Q: The target is an antitoxin Xre-like helix-turn-helix domain-containing protein from Chitinophagaceae, or possibly one domain of it. Its sequence is: MAKNIKPKKYNTGSPAAVKVDEPVAEYRATKKRLPVVADYPYRKFEKIAALIPFTQKEWSNILHLSERTLQRYSKDNSSFEGIYVDRILQIEQMIQMGLETFTDAEAFYKWLHREKKVLGQVLNFESLYSTQGIQDITDQLGRIQYGVYT

The starting binder is a 125-residue nanobody: DVQLVESGGGLVNPGGSLRLSCAASGRTSSSSKYGWFRQAPGKEREFVVAISGDGVTVDAVSLEGRFTISRDNAKNTVYLQINSLRPEDTAVYYCASGTDDGLFGAYVSKSYDYWGQGTLVTVSS

Folding the sequences together gives this model.
Amino acid sequence: MAKNIKPKKYNTGSPAAVKVDEPVAEYRATKKRLPVVADYPYRKFEKIAALIPFTQKEWSNILHLSERTLQRYSKDNSSFEGIYVDRILQIEQMIQMGLETFTDAEAFYKWLHREKKVLGQVLNFESLYSTQGIQDITDQLGRIQYGVYT
Amino acid sequence: DVQLVESGGGLVNPGGSLRLSCAASGRTSSSSKYGWFRQAPGKEREFVVAISGDGVTVDAVSLEGRFTISRDNAKNTVYLQINSLRPEDTAVYYCASGTDDGLFGAYVSKSYDYWGQGTLVTVSS
């Protein structure tokens, strides 16, 4: 039965499919996913980085890589390891939503630097330095988009 | 400070080609990125193509690869080759130079510190 629960690339999962034992057991393979992620060379990342005026320092903080490492990756067109690819994909989604929400990249960048009080917490540019913070900003962008259309 | 002077603009027929030049002088760096932007009458300045100090390029997808940037560090000159010209390509074309951040923000005009005065390209209708 070809349900969307089956692990197609895009939908690794409804909850049911996803509960393929990643929990404990899977010291095993679940953790080898990083090496299986498709090749993600710096040049591919560079196209995302070109869209938004984040500085090299800001990117280094978002990715948890030193500026020197980013410079080396740029020079050698190195491929990112899977854990960094996950962060890049997350931040790319957020950037796409931001560019849809604001009139241009600079407006979005200024908004990212502004303090935003959401549900008892403060969101700002430094929120992008963690997985949860990126998600919180993405959620806030979603709220802004729906409010504009409703 | 860096000074940028564009040249090579003019009137061309649709379907034609044109090569623009951007002469850079002053405190230039081989590590600097360069970009080409354009501004059609009544429109905002928009990104065309950029090149990093290492020669890597990015372009605006909407331009369908018709615009190619190259650089000659020995001459401190950047080139824009425009092919298959269309009337909507009529614009003032600007050369810009940014600091040593590779292609970070290459699509965004605010990431460039120095700008030329522009050269007009007119594609006859």

Where do they meet?

A: At a mostly helical site centred on target Ala49 and Ala50, with an adjoining loop from Ile52 to Phe54. Every structure and outcome here is a computed prediction rather than a measurement. Numbering runs sequentially along each chain, without an antibody scheme.

The binder's CDR3 loop makes most of the contacts. Its Gly105, Ala106 and Tyr107 form backbone hydrogen bonds with the target's backbone, while its Leu103, Phe104, Tyr107, Val108 and Lys110 rest against the surrounding surface. In CDR2, Val56 meets target Arg43. Each trial is compared with the baseline, the best design so far.

Q: What does K110G do?

A: It outperforms the starting design in silico and becomes the baseline. Binder Lys110 rests against target Glu106, whereas Gly110 hydrogen-bonds to that residue through its backbone. Binder Val108 also gains contact with Glu106. Lysine might seem the natural partner for glutamate, but a small, flexible glycine may let the loop settle closer.

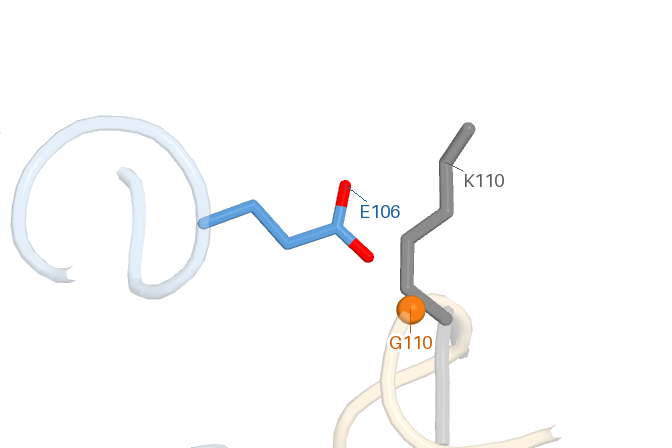
K110G beside target Glu106, with the old side chain in gray, the new residue in orange and the target in blue. Only one of the repeated predictions is pictured each time, with dashes for its possible hydrogen bonds; the text counts only contacts that most of the models share.

Q: And Y107D, in the same loop?

A: It underperforms in silico by a wide margin. Binder Tyr107 covers target Ala50 and Leu51 and shares a backbone hydrogen bond with Ala50. With aspartate, no reliable binding arrangement emerges. A short, charged side chain probably suits this nonpolar patch poorly.

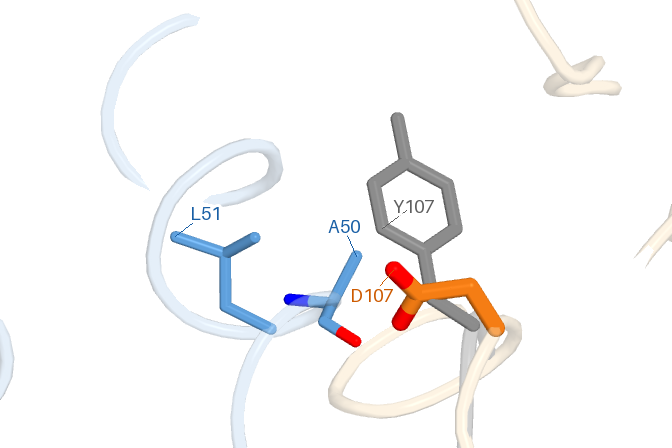
Y107D overlaid on the earlier pose, near target Ala50 and Leu51.

Q: What about keeping a ring there, with Y107H?

A: This also falls far short of the baseline in silico, and the binder's placement is uncertain. Histidine's ring is smaller and more polar than tyrosine's, so it may cover target Ala50 and Leu51 less well.

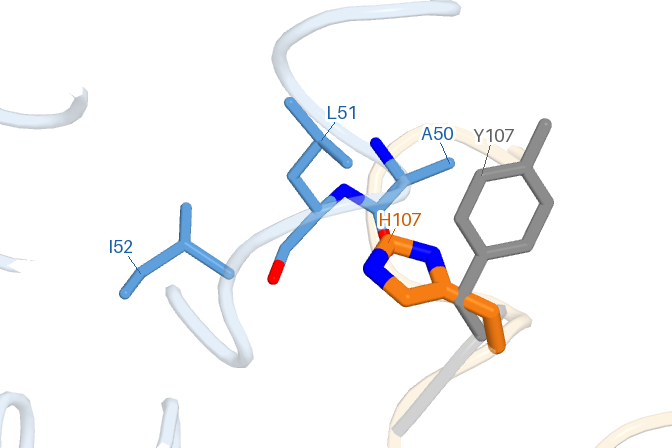
Y107H on the earlier pose, with target Ala50, Leu51 and Ile52.

Q: How does G110D fare?

A: It underperforms heavily in silico, with no dependable pose. Binder Gly110 hydrogen-bonds to target Glu106, so aspartate would bring two negative charges together. Repulsion is a plausible cause, as is the loss of glycine's flexibility.

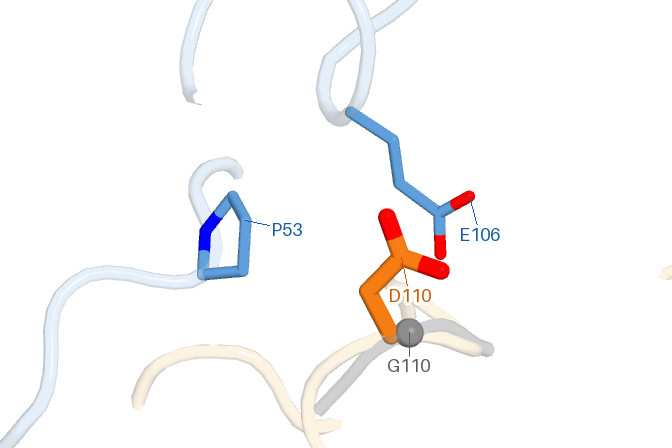
G110D on the earlier pose, beside target Pro53 and Glu106.

Q: What happens with F104N?

A: It roughly matches the baseline in silico and is not carried forward. Binder Phe104 nestles among target Phe45, Ala49, Gln56 and Trp59. Asn104 instead hydrogen-bonds to Gln56, and the binder shifts. The polar contact and new placement may offset the lost aromatic packing.

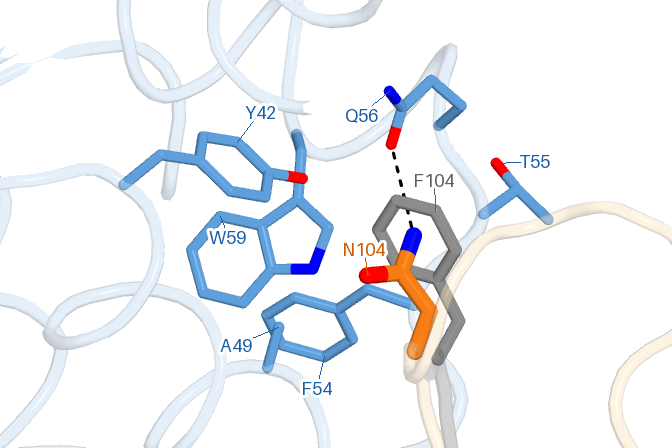
F104N with the old binder overlaid on the new pose, near target Ala49, Gln56 and Trp59.

Q: And the pair L103Y/S109K?

A: Together they underperform sharply in silico. In the baseline, binder Leu103 lies against target Glu46, and binder Ser109 only grazes target Glu106. The variant cannot be placed reliably. Tyrosine may be too bulky here, but this trial cannot separate the two substitutions.

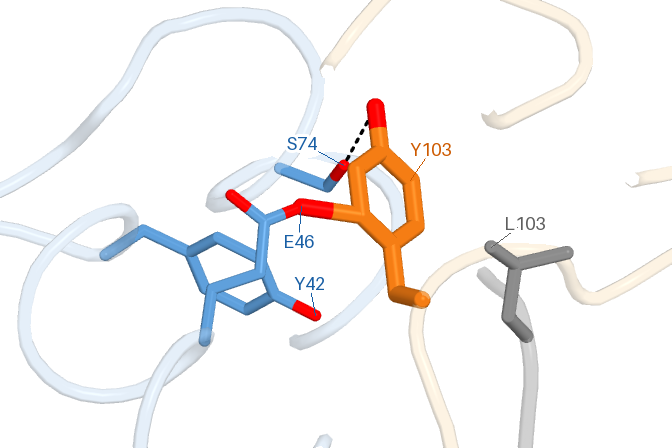
L103Y near target Tyr42, Glu46 and Ser74.

Q: What comes of A106L?

A: It greatly underperforms in silico and leaves the pose unresolved. Binder Ala106 is hydrogen-bonded to target Ala50, backbone to backbone. Where two main chains come that close, there may be little room for more than a methyl group.

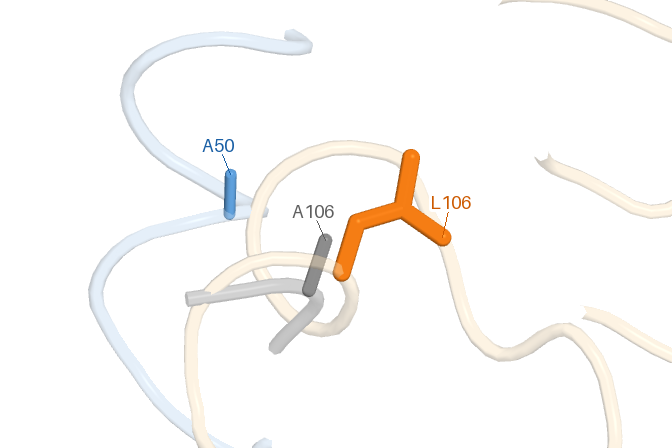
A106L on the earlier pose, next to target Ala50.

Q: How about S109F?

A: It comes out about level in silico, so serine stays. Binder Ser109 brushes target Glu106, while Phe109 finds no lasting partner. The pose moves, and binder Val108 picks up contact with target Ile52. The added ring seems to contribute little itself.

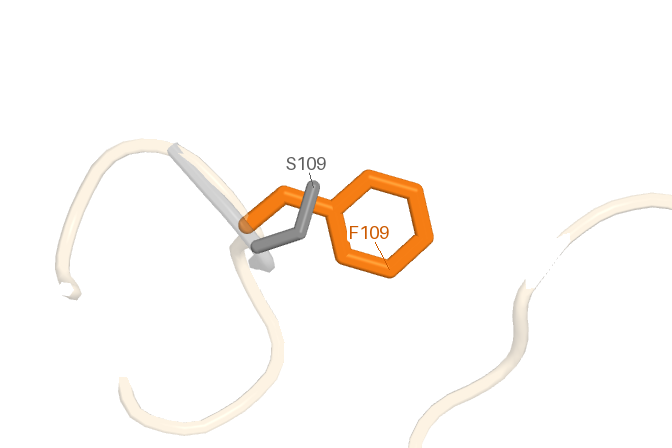
S109F with the old binder overlaid on the new pose, and no target residue close enough to draw.

Q: What does D54Q/A106F give?

A: A design that underperforms severely in silico and has no trustworthy pose. In the baseline, binder Asp54 in CDR2 only skims target Lys75, whereas binder Ala106 bonds to the backbone of target Ala50. Given A106L, crowding at binder position 106 is the likelier cause, though neither substitution is isolated.

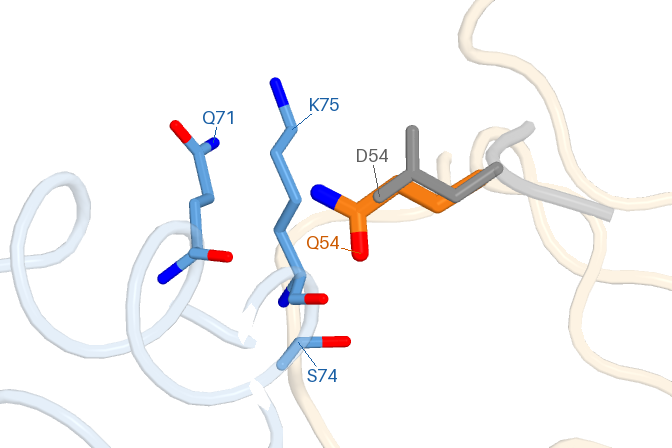
D54Q on the earlier pose, near target Gln71, Ser74 and Lys75.

Q: And V56Y/T99S?

A: This pair outperforms the baseline in silico, and both substitutions are carried forward with K110G. Binder Tyr56 lies against target Arg43, as valine does. Binder position 99 in CDR3 has no consistent target contact as either threonine or serine. An aromatic ring can offer arginine a broad face and a cation-pi interaction, but Ser99 could also influence the loop's shape, so the credit stays with the pair.

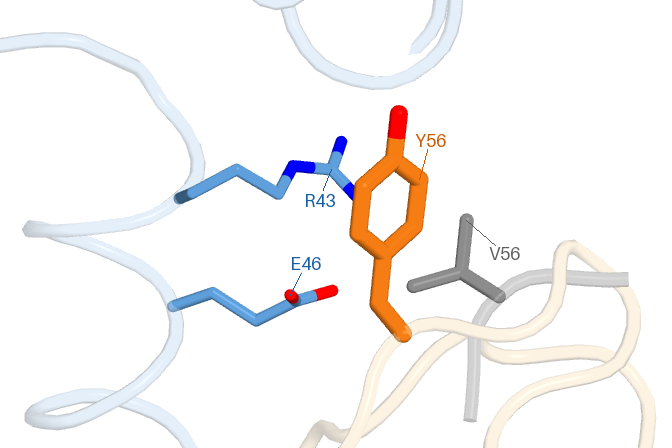
V56Y beside target Arg43 and Glu46.

Q: What is the effect of F104G?

A: In silico, it underperforms by a long way. The binder's ring contacts with target Phe45, Ala49, Gln56 and Trp59 give way to faint touches on Ala49, Ala50 and Ile52. Since asparagine is tolerated, the position seems to need a side chain that engages this pocket, whether by packing or by hydrogen bonding.

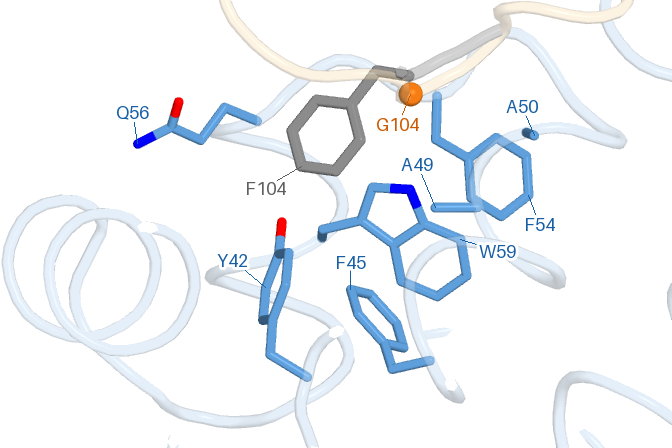
F104G among target Phe45, Ala49, Gln56 and Trp59.

Q: How does A106Y compare?

A: It underperforms drastically in silico, and no credible pose remains. As with leucine, a larger side chain probably obstructs the close approach between binder position 106 and the backbone of target Ala50.

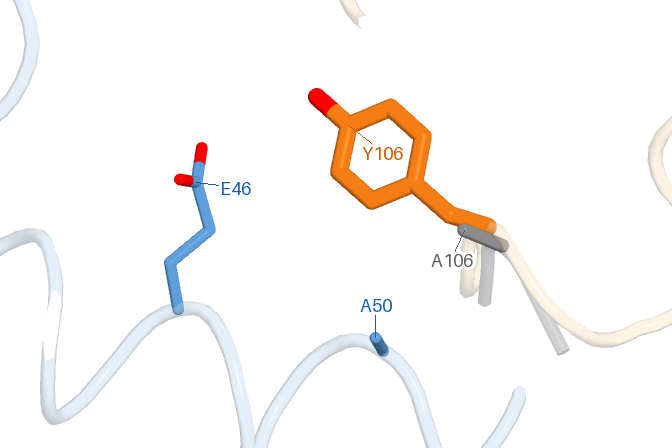
A106Y on the earlier pose, with target Glu46 and Ala50.

Q: What about changing two neighbours, with A106Q/Y107V?

A: The variant strongly underperforms in silico, and its position on the target is unclear. Both original binder residues hydrogen-bond to target Ala50, and the tyrosine also covers Ala50 and Leu51. Glutamine may be too large and valine too short, but their effects cannot be told apart.

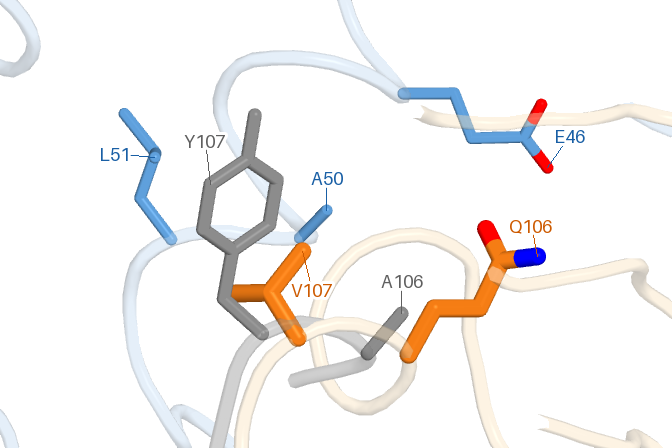
A106Q/Y107V on the earlier pose, near target Glu46, Ala50 and Leu51.

Q: And Y107K?

A: It outperforms in silico and joins the baseline. Binder Lys107 keeps the backbone hydrogen bond to target Ala50 and the packing against Ala50 and Leu51. Lysine's long hydrocarbon stem may supply nonpolar contact that aspartate and histidine cannot match, while its charged tip reaches water. That would account for its being tolerated, but the unchanged contacts do not explain the gain.

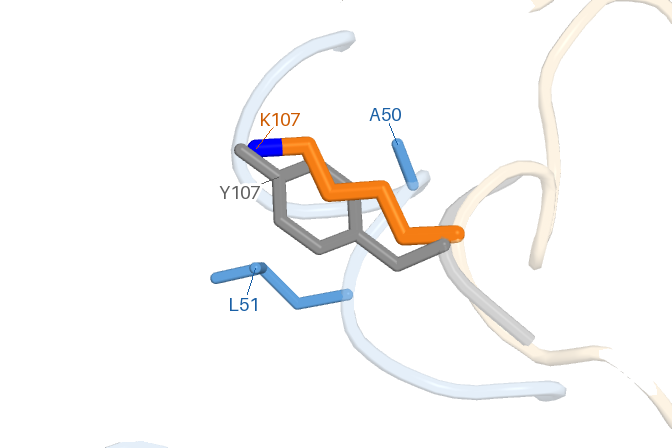
Y107K beside target Ala50 and Leu51.

Q: What does D54S do?

A: It underperforms in silico, so aspartate stays. Neither Asp54 in this baseline nor Ser54 in the variant holds a stable contact with the target, which leaves the loss unexplained.

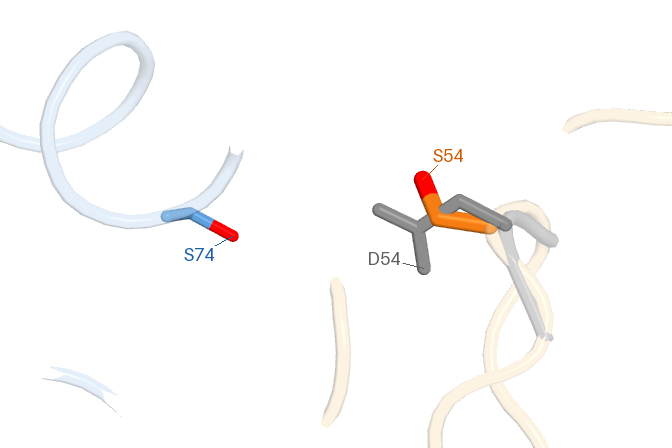
D54S near target Ser74.

Q: How does K107F/G110R fare?

A: The pair underperforms the baseline in silico. Binder Phe107 preserves the contacts with target Ala50 and Leu51, but binder Arg110 leans on target Glu106 without glycine's backbone hydrogen bond. Elsewhere, binder Leu103 gains a backbone hydrogen bond to target Glu46, and binder Val58 loses contact with target Ala50. The substitutions roughly restore the starting chemistry at both positions, and either could be responsible.

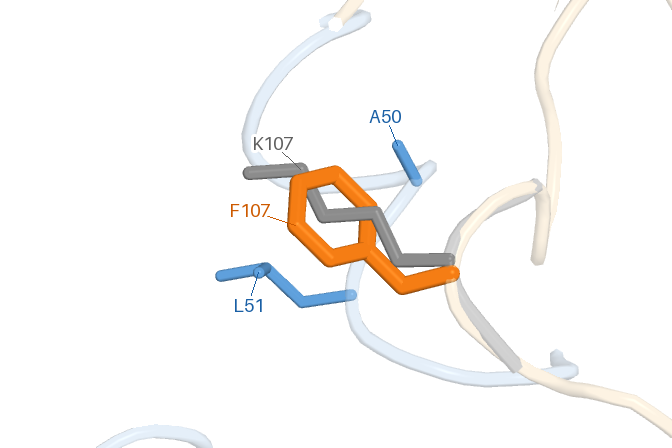
K107F beside target Ala50 and Leu51.

Q: What happens with L103I?

A: It underperforms by a large margin in silico. Binder Leu103 sits against target Glu46, but isoleucine yields no reliable pose. The two are the same size, so shape is the likely issue: isoleucine branches nearer the backbone and may disturb the loop's fit against the helix.

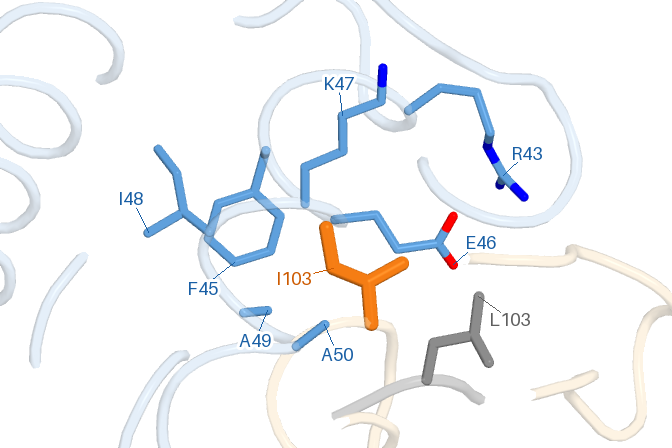
L103I on the earlier pose, along the target helix around Arg43, Glu46 and Ala50.

Q: Which design is best overall?

A: The one carrying V56Y/T99S/Y107K/K110G, which far outperforms the start in silico and has a confidently predicted interface. Its sequence is: DVQLVESGGGLVNPGGSLRLSCAASGRTSSSSKYGWFRQAPGKEREFVVAISGDGYTVDAVSLEGRFTISRDNAKNTVYLQINSLRPEDTAVYYCASGSDDGLFGAKVSGSYDYWGQGTLVTVSS

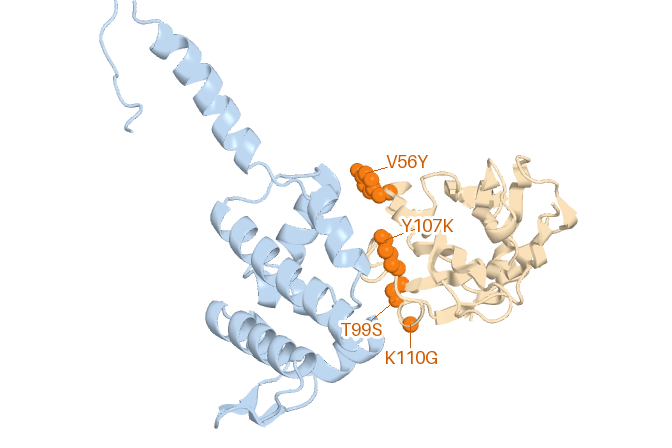
The final complex, with the target in pale blue, the binder in pale orange and side chains that differ from the start as orange spheres.

Q: What does this target want from a binder?

A: The predictions favor a CDR3 lying close along the helix, with binder residues 105 to 107 hydrogen-bonded to the backbone of target Ala49 and Ala50. At binder position 106 they favor alanine, as every variant with something larger fares far worse. At 107 they favor enough nonpolar surface to cover target Ala50 and Leu51, with lysine ahead of tyrosine.

On either side, they favor binder Leu103 against target Glu46, and a side chain at 104 that engages the pocket around target Gln56, where phenylalanine and asparagine do about equally well. Binder Val108, never varied, touches target Ile52, Pro53, Ala105 and Glu106, and glycine is preferred at binder position 110, where its backbone reaches Glu106. In CDR2, Val58 meets target Ala50, and Tyr56, favored together with Ser99, meets target Arg43.

On the binder, the predictions argue against bulk at 106, aspartate or histidine at 107, aspartate at 110, glycine at 104, isoleucine at 103 and, less strongly, serine at 54.